Side-chain preferences of a minibinder against a LeuA allosteric domain

A phenylalanine on a β-strand, next to a hydrophobic patch of helices, marks this site on an alphaproteobacterial protein containing the allosteric (dimerisation) domain of 2-isopropylmalate synthase LeuA. A 69-residue minibinder pairs its first strand with that strand and lays its first helix across the patch. All structures and changes in binding described here are predictions rather than measurements.

Target sequence: MPPEAVGNRRRVMVSDQGGKANFLAELKRRGIDVPRDDHRLDALISVVKEREAEGYAYEGADASFELLARKMLHGLPEFFNVTSFRCMVERRFDANGQLKTVSEAIVKVMVEGEEKMSVAEGHGPVNALDIALRKDLGKFQSEIADMELADFKVRILNGGTEAITRVLIESHDGTGARWWTVGVSENIIDASFQALMDSIVYKLMKNRDMAGLVAAE

Starting binder sequence: HPLKPGMKRFKIWFELNNLDVGLPMEAVVELDYPKTASMSEVMAMAFEATFPAQAEFERRVEAKRRAMQ

Predicted complex (target, then binder):
Amino acid sequence: MPPEAVGNRRRVMVSDQGGKANFLAELKRRGIDVPRDDHRLDALISVVKEREAEGYAYEGADASFELLARKMLHGLPEFFNVTSFRCMVERRFDANGQLKTVSEAIVKVMVEGEEKMSVAEGHGPVNALDIALRKDLGKFQSEIADMELADFKVRILNGGTEAITRVLIESHDGTGARWWTVGVSENIIDASFQALMDSIVYKLMKNRDMAGLVAAE
Amino acid sequence: HPLKPGMKRFKIWFELNNLDVGLPMEAVVELDYPKTASMSEVMAMAFEATFPAQAEFERRVEAKRRAMQ
């Protein structure tokens, strides 16, 4: 049997159509209609598969999936874009002479075409990053003030060529909405911050969707 | 055990897997935290609450590595 005949043995059409059909069903569930033959849909499917091979779990991170899909299919408003961040741990003596450990963060972010940089201290690196980011969000800060953590899942995969950490968070807000986001990195602080940033972006995006929907009616 | 006034309770599902020795471990970790804590403060506390499970996992990985030698 020639090698090309074996390599040309048809891929099961059910698996290819099933995968695309599953994507379309998931998109429709989220109110995103896209033609089956749209090249951006094919690109989205490819990106999702690549990211899931890297450790992302979009089946469990509905908001992160929706953000990726909207960005690739229709575009997404750029609320903010973190261009760099740094975290450090500082040991400091307090007023009573006792040693304390403090997390510090520096965040550079583009907001409405302007680059801003802020520094914050926090009760852990992710908290310091969050505080530093929020200092520069301006009007967006009040829109996200009611966000709370509802659930937190971590998977650490050690061994092989690299460690991979996946952080999934569930957020909720004062409207009763709940949503899941994901971050993946060799560093849990980076993965946590990715998931947090997606959660913030999702909140800001949905506020605009609700406002547009109410205005159309 | 009962939740103190002003506190909330959070369960963390934590999955560890060492691929070199083929050892998976799952843990559920409980965290009591103040209702006034910010979202990212809770995330930081939640991560710290997993440290004992991580230490136990590393002990199990080392024990399995030695058994494979």

Each variant is made from, and compared with, the working design, meaning the best binder so far. Mutations always refer to the binder.

1. S38D changes a loop serine that only grazes target Asn127. The variant is predicted to bind much more weakly and has no reliable modelled pose. So slight a contact does not explain the loss, though the new carboxylate may be repelled by target Asp130.

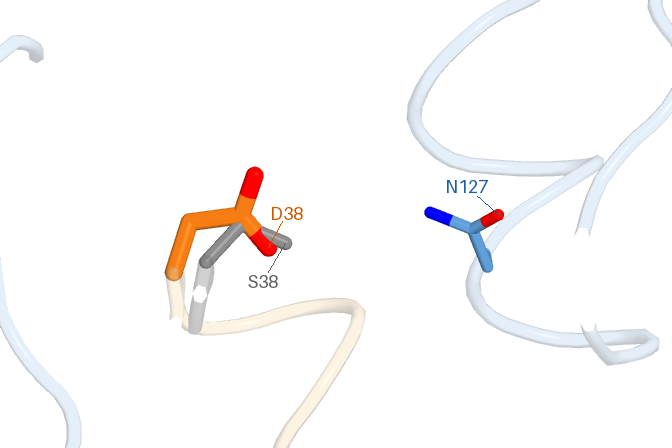
S38D beside target Asn127, with the old side chain in gray, the new one in orange and the target in blue. Throughout, dashed lines are the polar contacts of just the one model drawn; the text follows the consensus of the predictions, so the two can differ.

2. K8E reverses the charge of a strand lysine that forms a salt bridge with target Glu148. Predicted binding is weaker. The new contacts are uncertain, but an attractive pair has probably become a repulsive one.

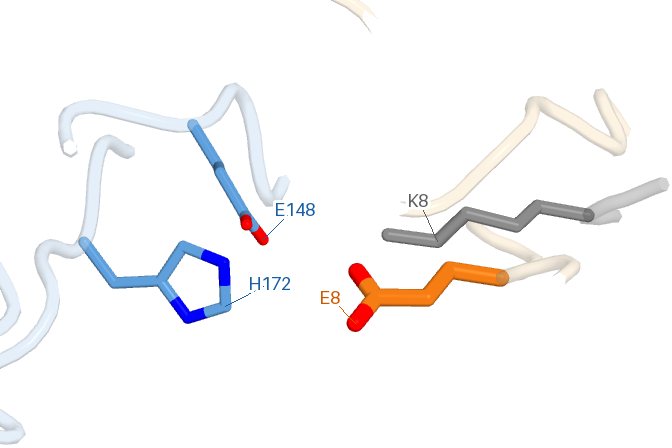
K8E with target Glu148 and His172.

3. L19F replaces a loop leucine that rests on target Leu157 and makes a backbone hydrogen bond with Asn158. This variant is expected to bind more weakly. Its placement is unresolved; the rigid ring may fit poorly where the loop follows the target backbone.

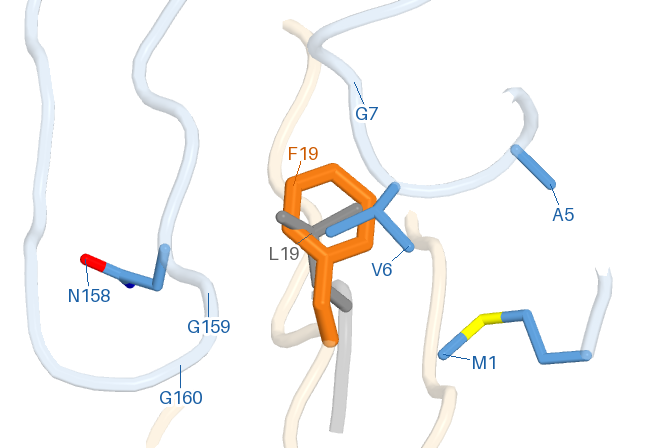
L19F with target Val6, Asn158, Gly159 and Gly160.

4. E41D shortens a helix glutamate that hydrogen-bonds to target His123 and lies against both it and Asn127. The binder is predicted to hold more weakly, and no dependable complex emerges. Since the charge is unchanged, lost reach or aspartate's lower helix propensity is the likelier cause.

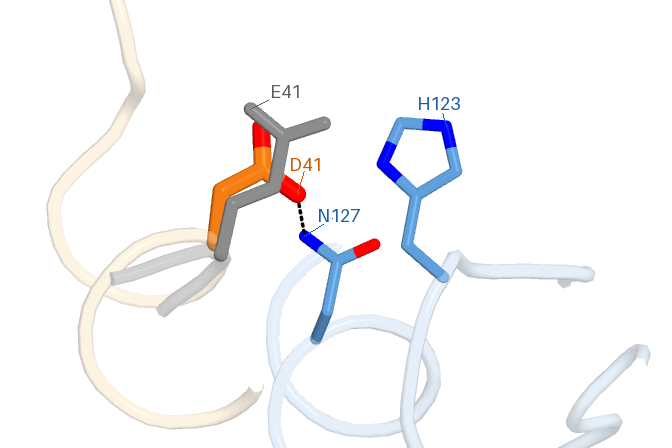
E41D with target His123 and Asn127.

5. V42W puts tryptophan in place of a helix valine that touches target Leu149. Computed binding is far weaker. There is no trustworthy structure to inspect, but the indole is plausibly too large for the space between binder helix and target strand.

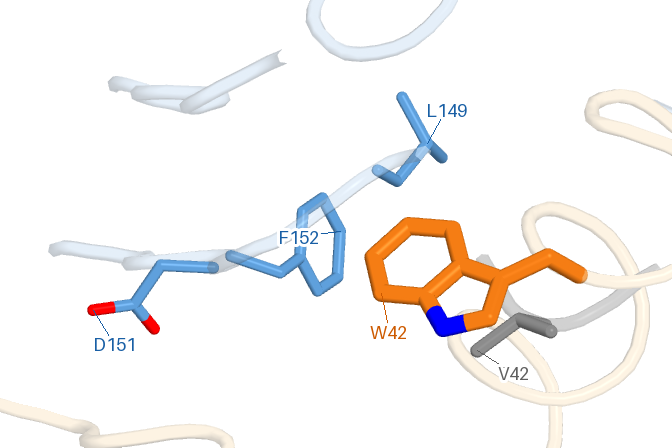
V42W with target Leu149, Asp151 and Phe152.

6. A46K alters the helix alanine that sits against target Phe152. The variant is predicted to bind much more weakly and cannot be placed with confidence. A long, charged side chain probably suits neither the size nor the chemistry of this close nonpolar contact.

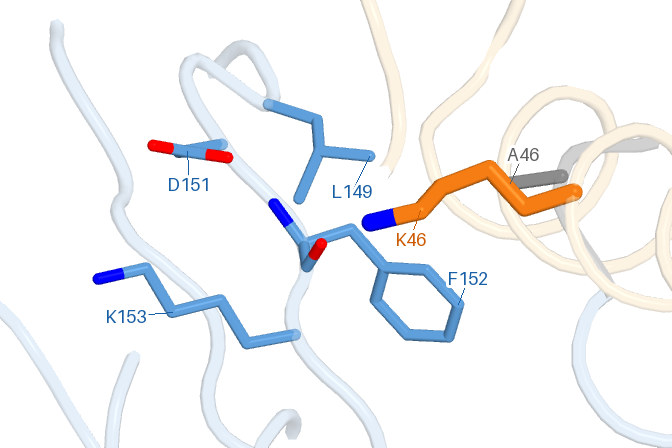
A46K overlaid on the working design's pose, with target Leu149, Asp151, Phe152 and Lys153.

7. S40N enlarges a helix serine that hydrogen-bonds to target Asn127 and Asp130. Much weaker binding is predicted, with no settled geometry. Asparagine can also form hydrogen bonds, but its amide may not fit where the small hydroxyl reaches both partners.

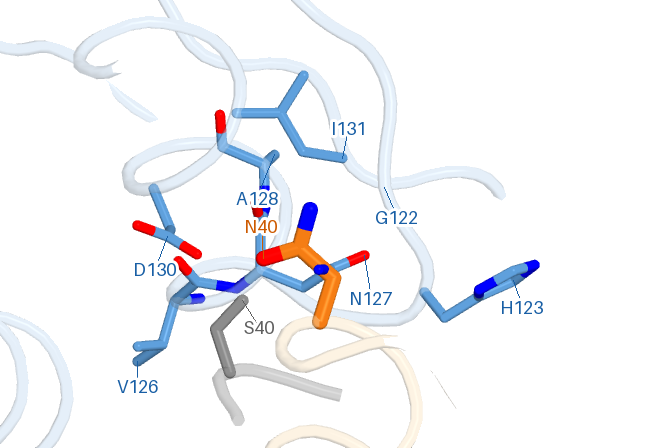
S40N overlaid on the working design's pose, with target His123, Val126, Asn127 and Asp130.

8. E58M replaces a helix glutamate that just brushes target Asn158. Predicted binding is essentially unchanged, and the mutation is not kept. The methionine finds no lasting partner, which suggests that this position contributes little to the interface.

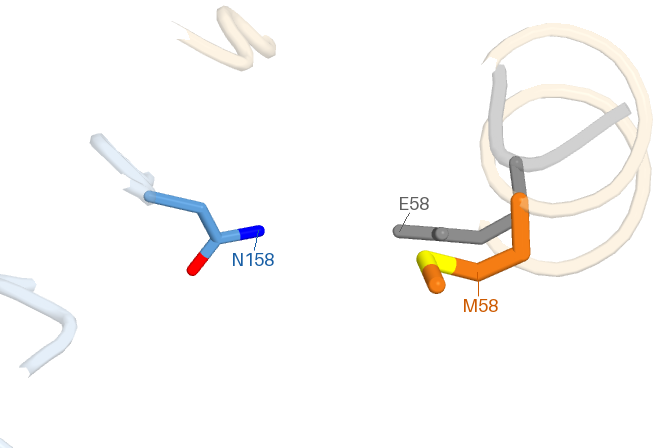
E58M with target Asn158.

9. M39R changes a helix methionine nestled among target Met147, Glu148, Leu149 and Leu196. The result is predicted to bind far more weakly. Although its pose is uncertain, burying a charge in these mostly hydrophobic surroundings probably costs more than target Glu148 could repay.

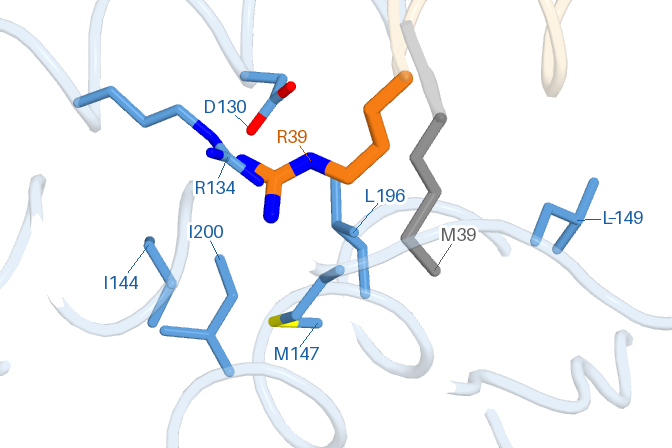
M39R overlaid on the working design's pose, with target Arg134, Met147, Leu149 and Leu196.

10. A46M returns to the alanine facing target Phe152, this time with an uncharged side chain. Predicted binding is again much weaker, without a credible docked structure. That both methionine and lysine fare badly points to size as the main constraint.

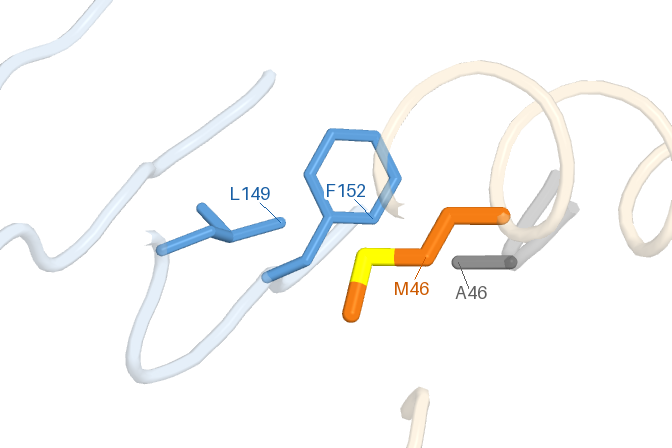
A46M with target Leu149 and Phe152.

11. F47R substitutes arginine for a helix phenylalanine that leans on target Ile188. The variant is expected to bind much more weakly. Its contacts cannot be assigned, but this nonpolar patch likely offers the guanidinium group nothing in exchange for lost water.

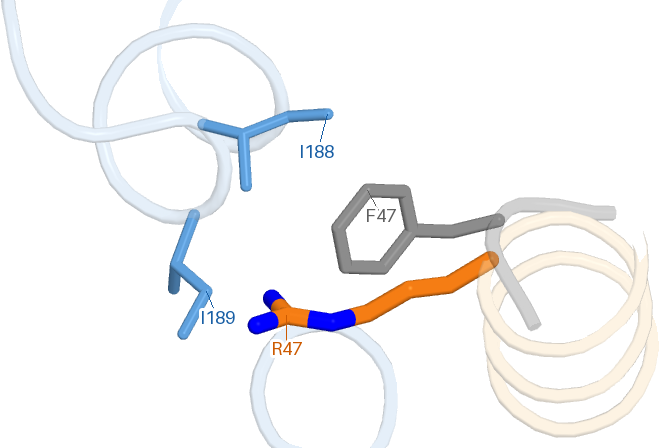
F47R overlaid on the working design's pose, with target Ile188 and Ile189.

12. F47I exchanges the same phenylalanine, against target Ile188, for isoleucine. This variant is predicted to bind much more tightly and becomes the working design. Ile47 touches target Val126, Phe152 and Ile189 as well as Ile188. Elsewhere, binder Gln54 gains contact with target Ile156, while binder Glu41 loses its packing against target His123. A compact, branched side chain seems to settle into the patch better than the ring does.

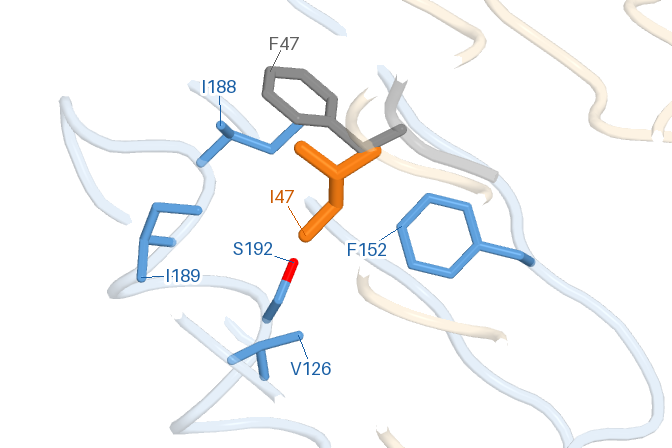
F47I with target Val126, Phe152, Ile188, Ile189 and Ser192.

13. F10L replaces a strand phenylalanine that lies across target Leu149, Ala150, Asp151 and Phe152. Tighter binding is predicted, and the mutation is carried forward. Leu10 touches only target Asp151, and binder Glu41 regains its packing against target His123. The reduced contact at position 10 does not explain the gain, though a smaller residue may let its neighbours seat better.

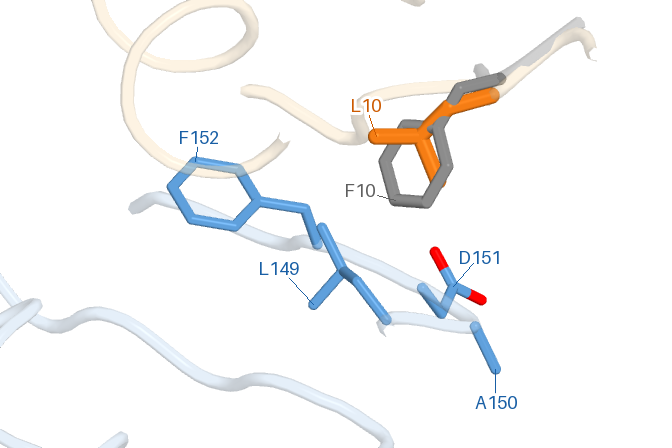
F10L with target Leu149, Ala150, Asp151 and Phe152.

14. E15D/L16V/D20G alters the pairing strand and the loop after it. Binder Glu15 makes backbone hydrogen bonds with target Val154 and Ile156 and lies against Arg155. Binder Leu16 touches target Ile156, and binder Asp20 contacts target Gly159 and hydrogen-bonds to the Gly160 backbone. The combination is predicted to bind more weakly and is set aside. Asp15 keeps the old contacts and forms a salt bridge with target Arg155, and Val16 still meets target Ile156, but Gly20 has no stable partner. Binder Asn17 shifts its packing from target Leu157 to Arg155, and binder Leu19 lets go of target Leu157 and Asn158. Loosening of the loop is a plausible cause, though no single mutation can be blamed.

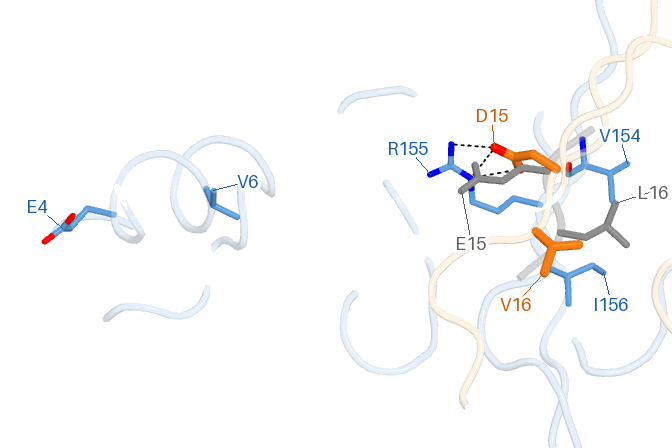
E15D and L16V with target Val154, Arg155 and Ile156.

15. L19E places a charge at the loop leucine that contacts target Leu157 and the Asn158 backbone. Modelled binding is weaker, so leucine stays. Glu19 preserves both contacts, but binder Ser40 loses its hydrogen bond to target Asn127 and its packing against Asn127 and Asp130. Binder Leu10, Met39 and Ala44 gain contacts with target Leu149, Ser171 and Val126, respectively. These distant shifts give no clear explanation; taken with L19F, the result suggests that an aliphatic side chain suits this spot.

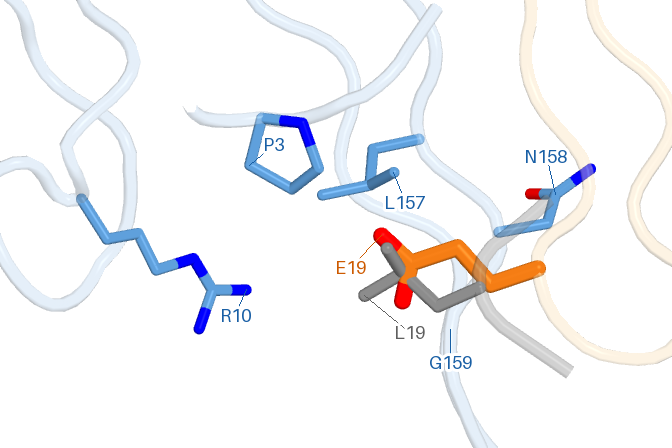
L19E with target Arg10, Leu157, Asn158 and Gly159.

16. W13H/N17E/A44D changes both strand and helix. Binder Trp13 pairs through its backbone with target Phe152 and Val154 and rests on Lys153. Binder Asn17 pairs likewise with target Ile156 and Asn158 and touches Leu157, while binder Ala44 meets target Gly124. The variant is predicted to bind more tightly and becomes the working design. His13 keeps the pairing but leaves target Lys153, and Glu17 adds a salt bridge with target Arg155. Asp44 lies against target Gly124, Pro125 and Val126 and hydrogen-bonds to the backbone of Val126 and Asn127, as a carboxylate often does at the start of a helix. Binder Ser40 also gains target Val126, and binder Met43 gains target Phe152. Either new acid could account for the improvement, but no variant separates the three mutations.

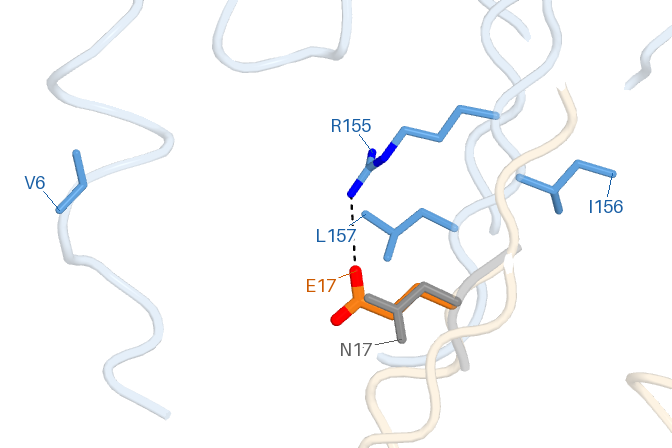
N17E with target Val6, Arg155, Ile156 and Leu157.

17. L16P/D20Q/I47V changes the strand leucine on target Ile156, the loop aspartate at target Gly159 and Gly160, and the helix isoleucine now against target Phe152 and Ile188. Predicted binding stays about level, and the working design is retained. Val47 keeps both partners, Pro16 only skims target Ile156, and Gln20 touches target Gly160 without the hydrogen bond. Binder His13 gains contact with target Lys153, binder Glu15 loses a salt bridge with target Arg155, and binder Gln54 leaves target Ile156. The mutations may each be tolerated, or their effects may cancel.

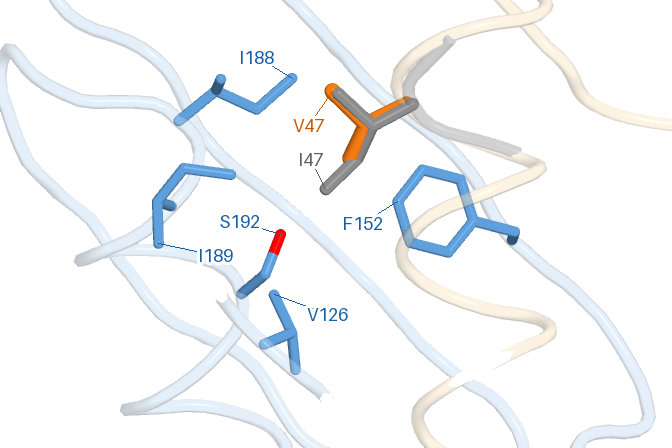
I47V with target Val126, Phe152, Ile188, Ile189 and Ser192.

The best design overall is variant 16, which carries F10L/W13H/N17E/A44D/F47I and is predicted to bind much more tightly than the starting binder, in a confidently modelled complex.

Final binder sequence: HPLKPGMKRLKIHFELENLDVGLPMEAVVELDYPKTASMSEVMDMAIEATFPAQAEFERRVEAKRRAMQ

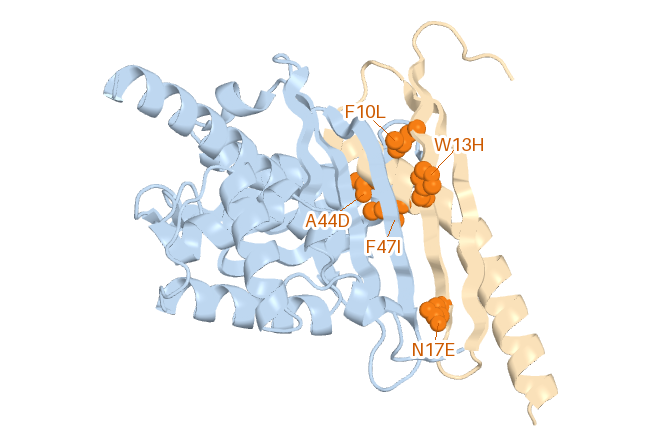
The final complex, with the target in pale blue, the binder in pale orange and side chains that differ from the start as orange spheres.

The predictions favor a binder whose residues 13, 15, 17 and 19 pair backbone to backbone with the target from Phe152 to Asn158. Along this stretch of the binder they favor lysine at 8 opposite target Glu148, leucine over phenylalanine at 10, and leucine at 19 in a loop that stays against the target. Glutamates at 15 and 17 complement target Arg155 in the best design, although their separate value is untested.

On the binder helix, the predictions favor methionine at 39 and a compact, branched hydrophobic residue at 47, flanking Met43 in the nonpolar patch. They also favor small residues at the close contacts, with valine at 42 against target Leu149 and alanine at 46 against target Phe152. The polar rim from target His123 to Asp130 is met by serine at 40, glutamate at 41 and, less certainly, aspartate at 44. The changes to avoid are added bulk at 40, 42 or 46, positive charge at 39 or 47, acids at 8, 19 or 38, phenylalanine at 19, and a shortened acid at 41.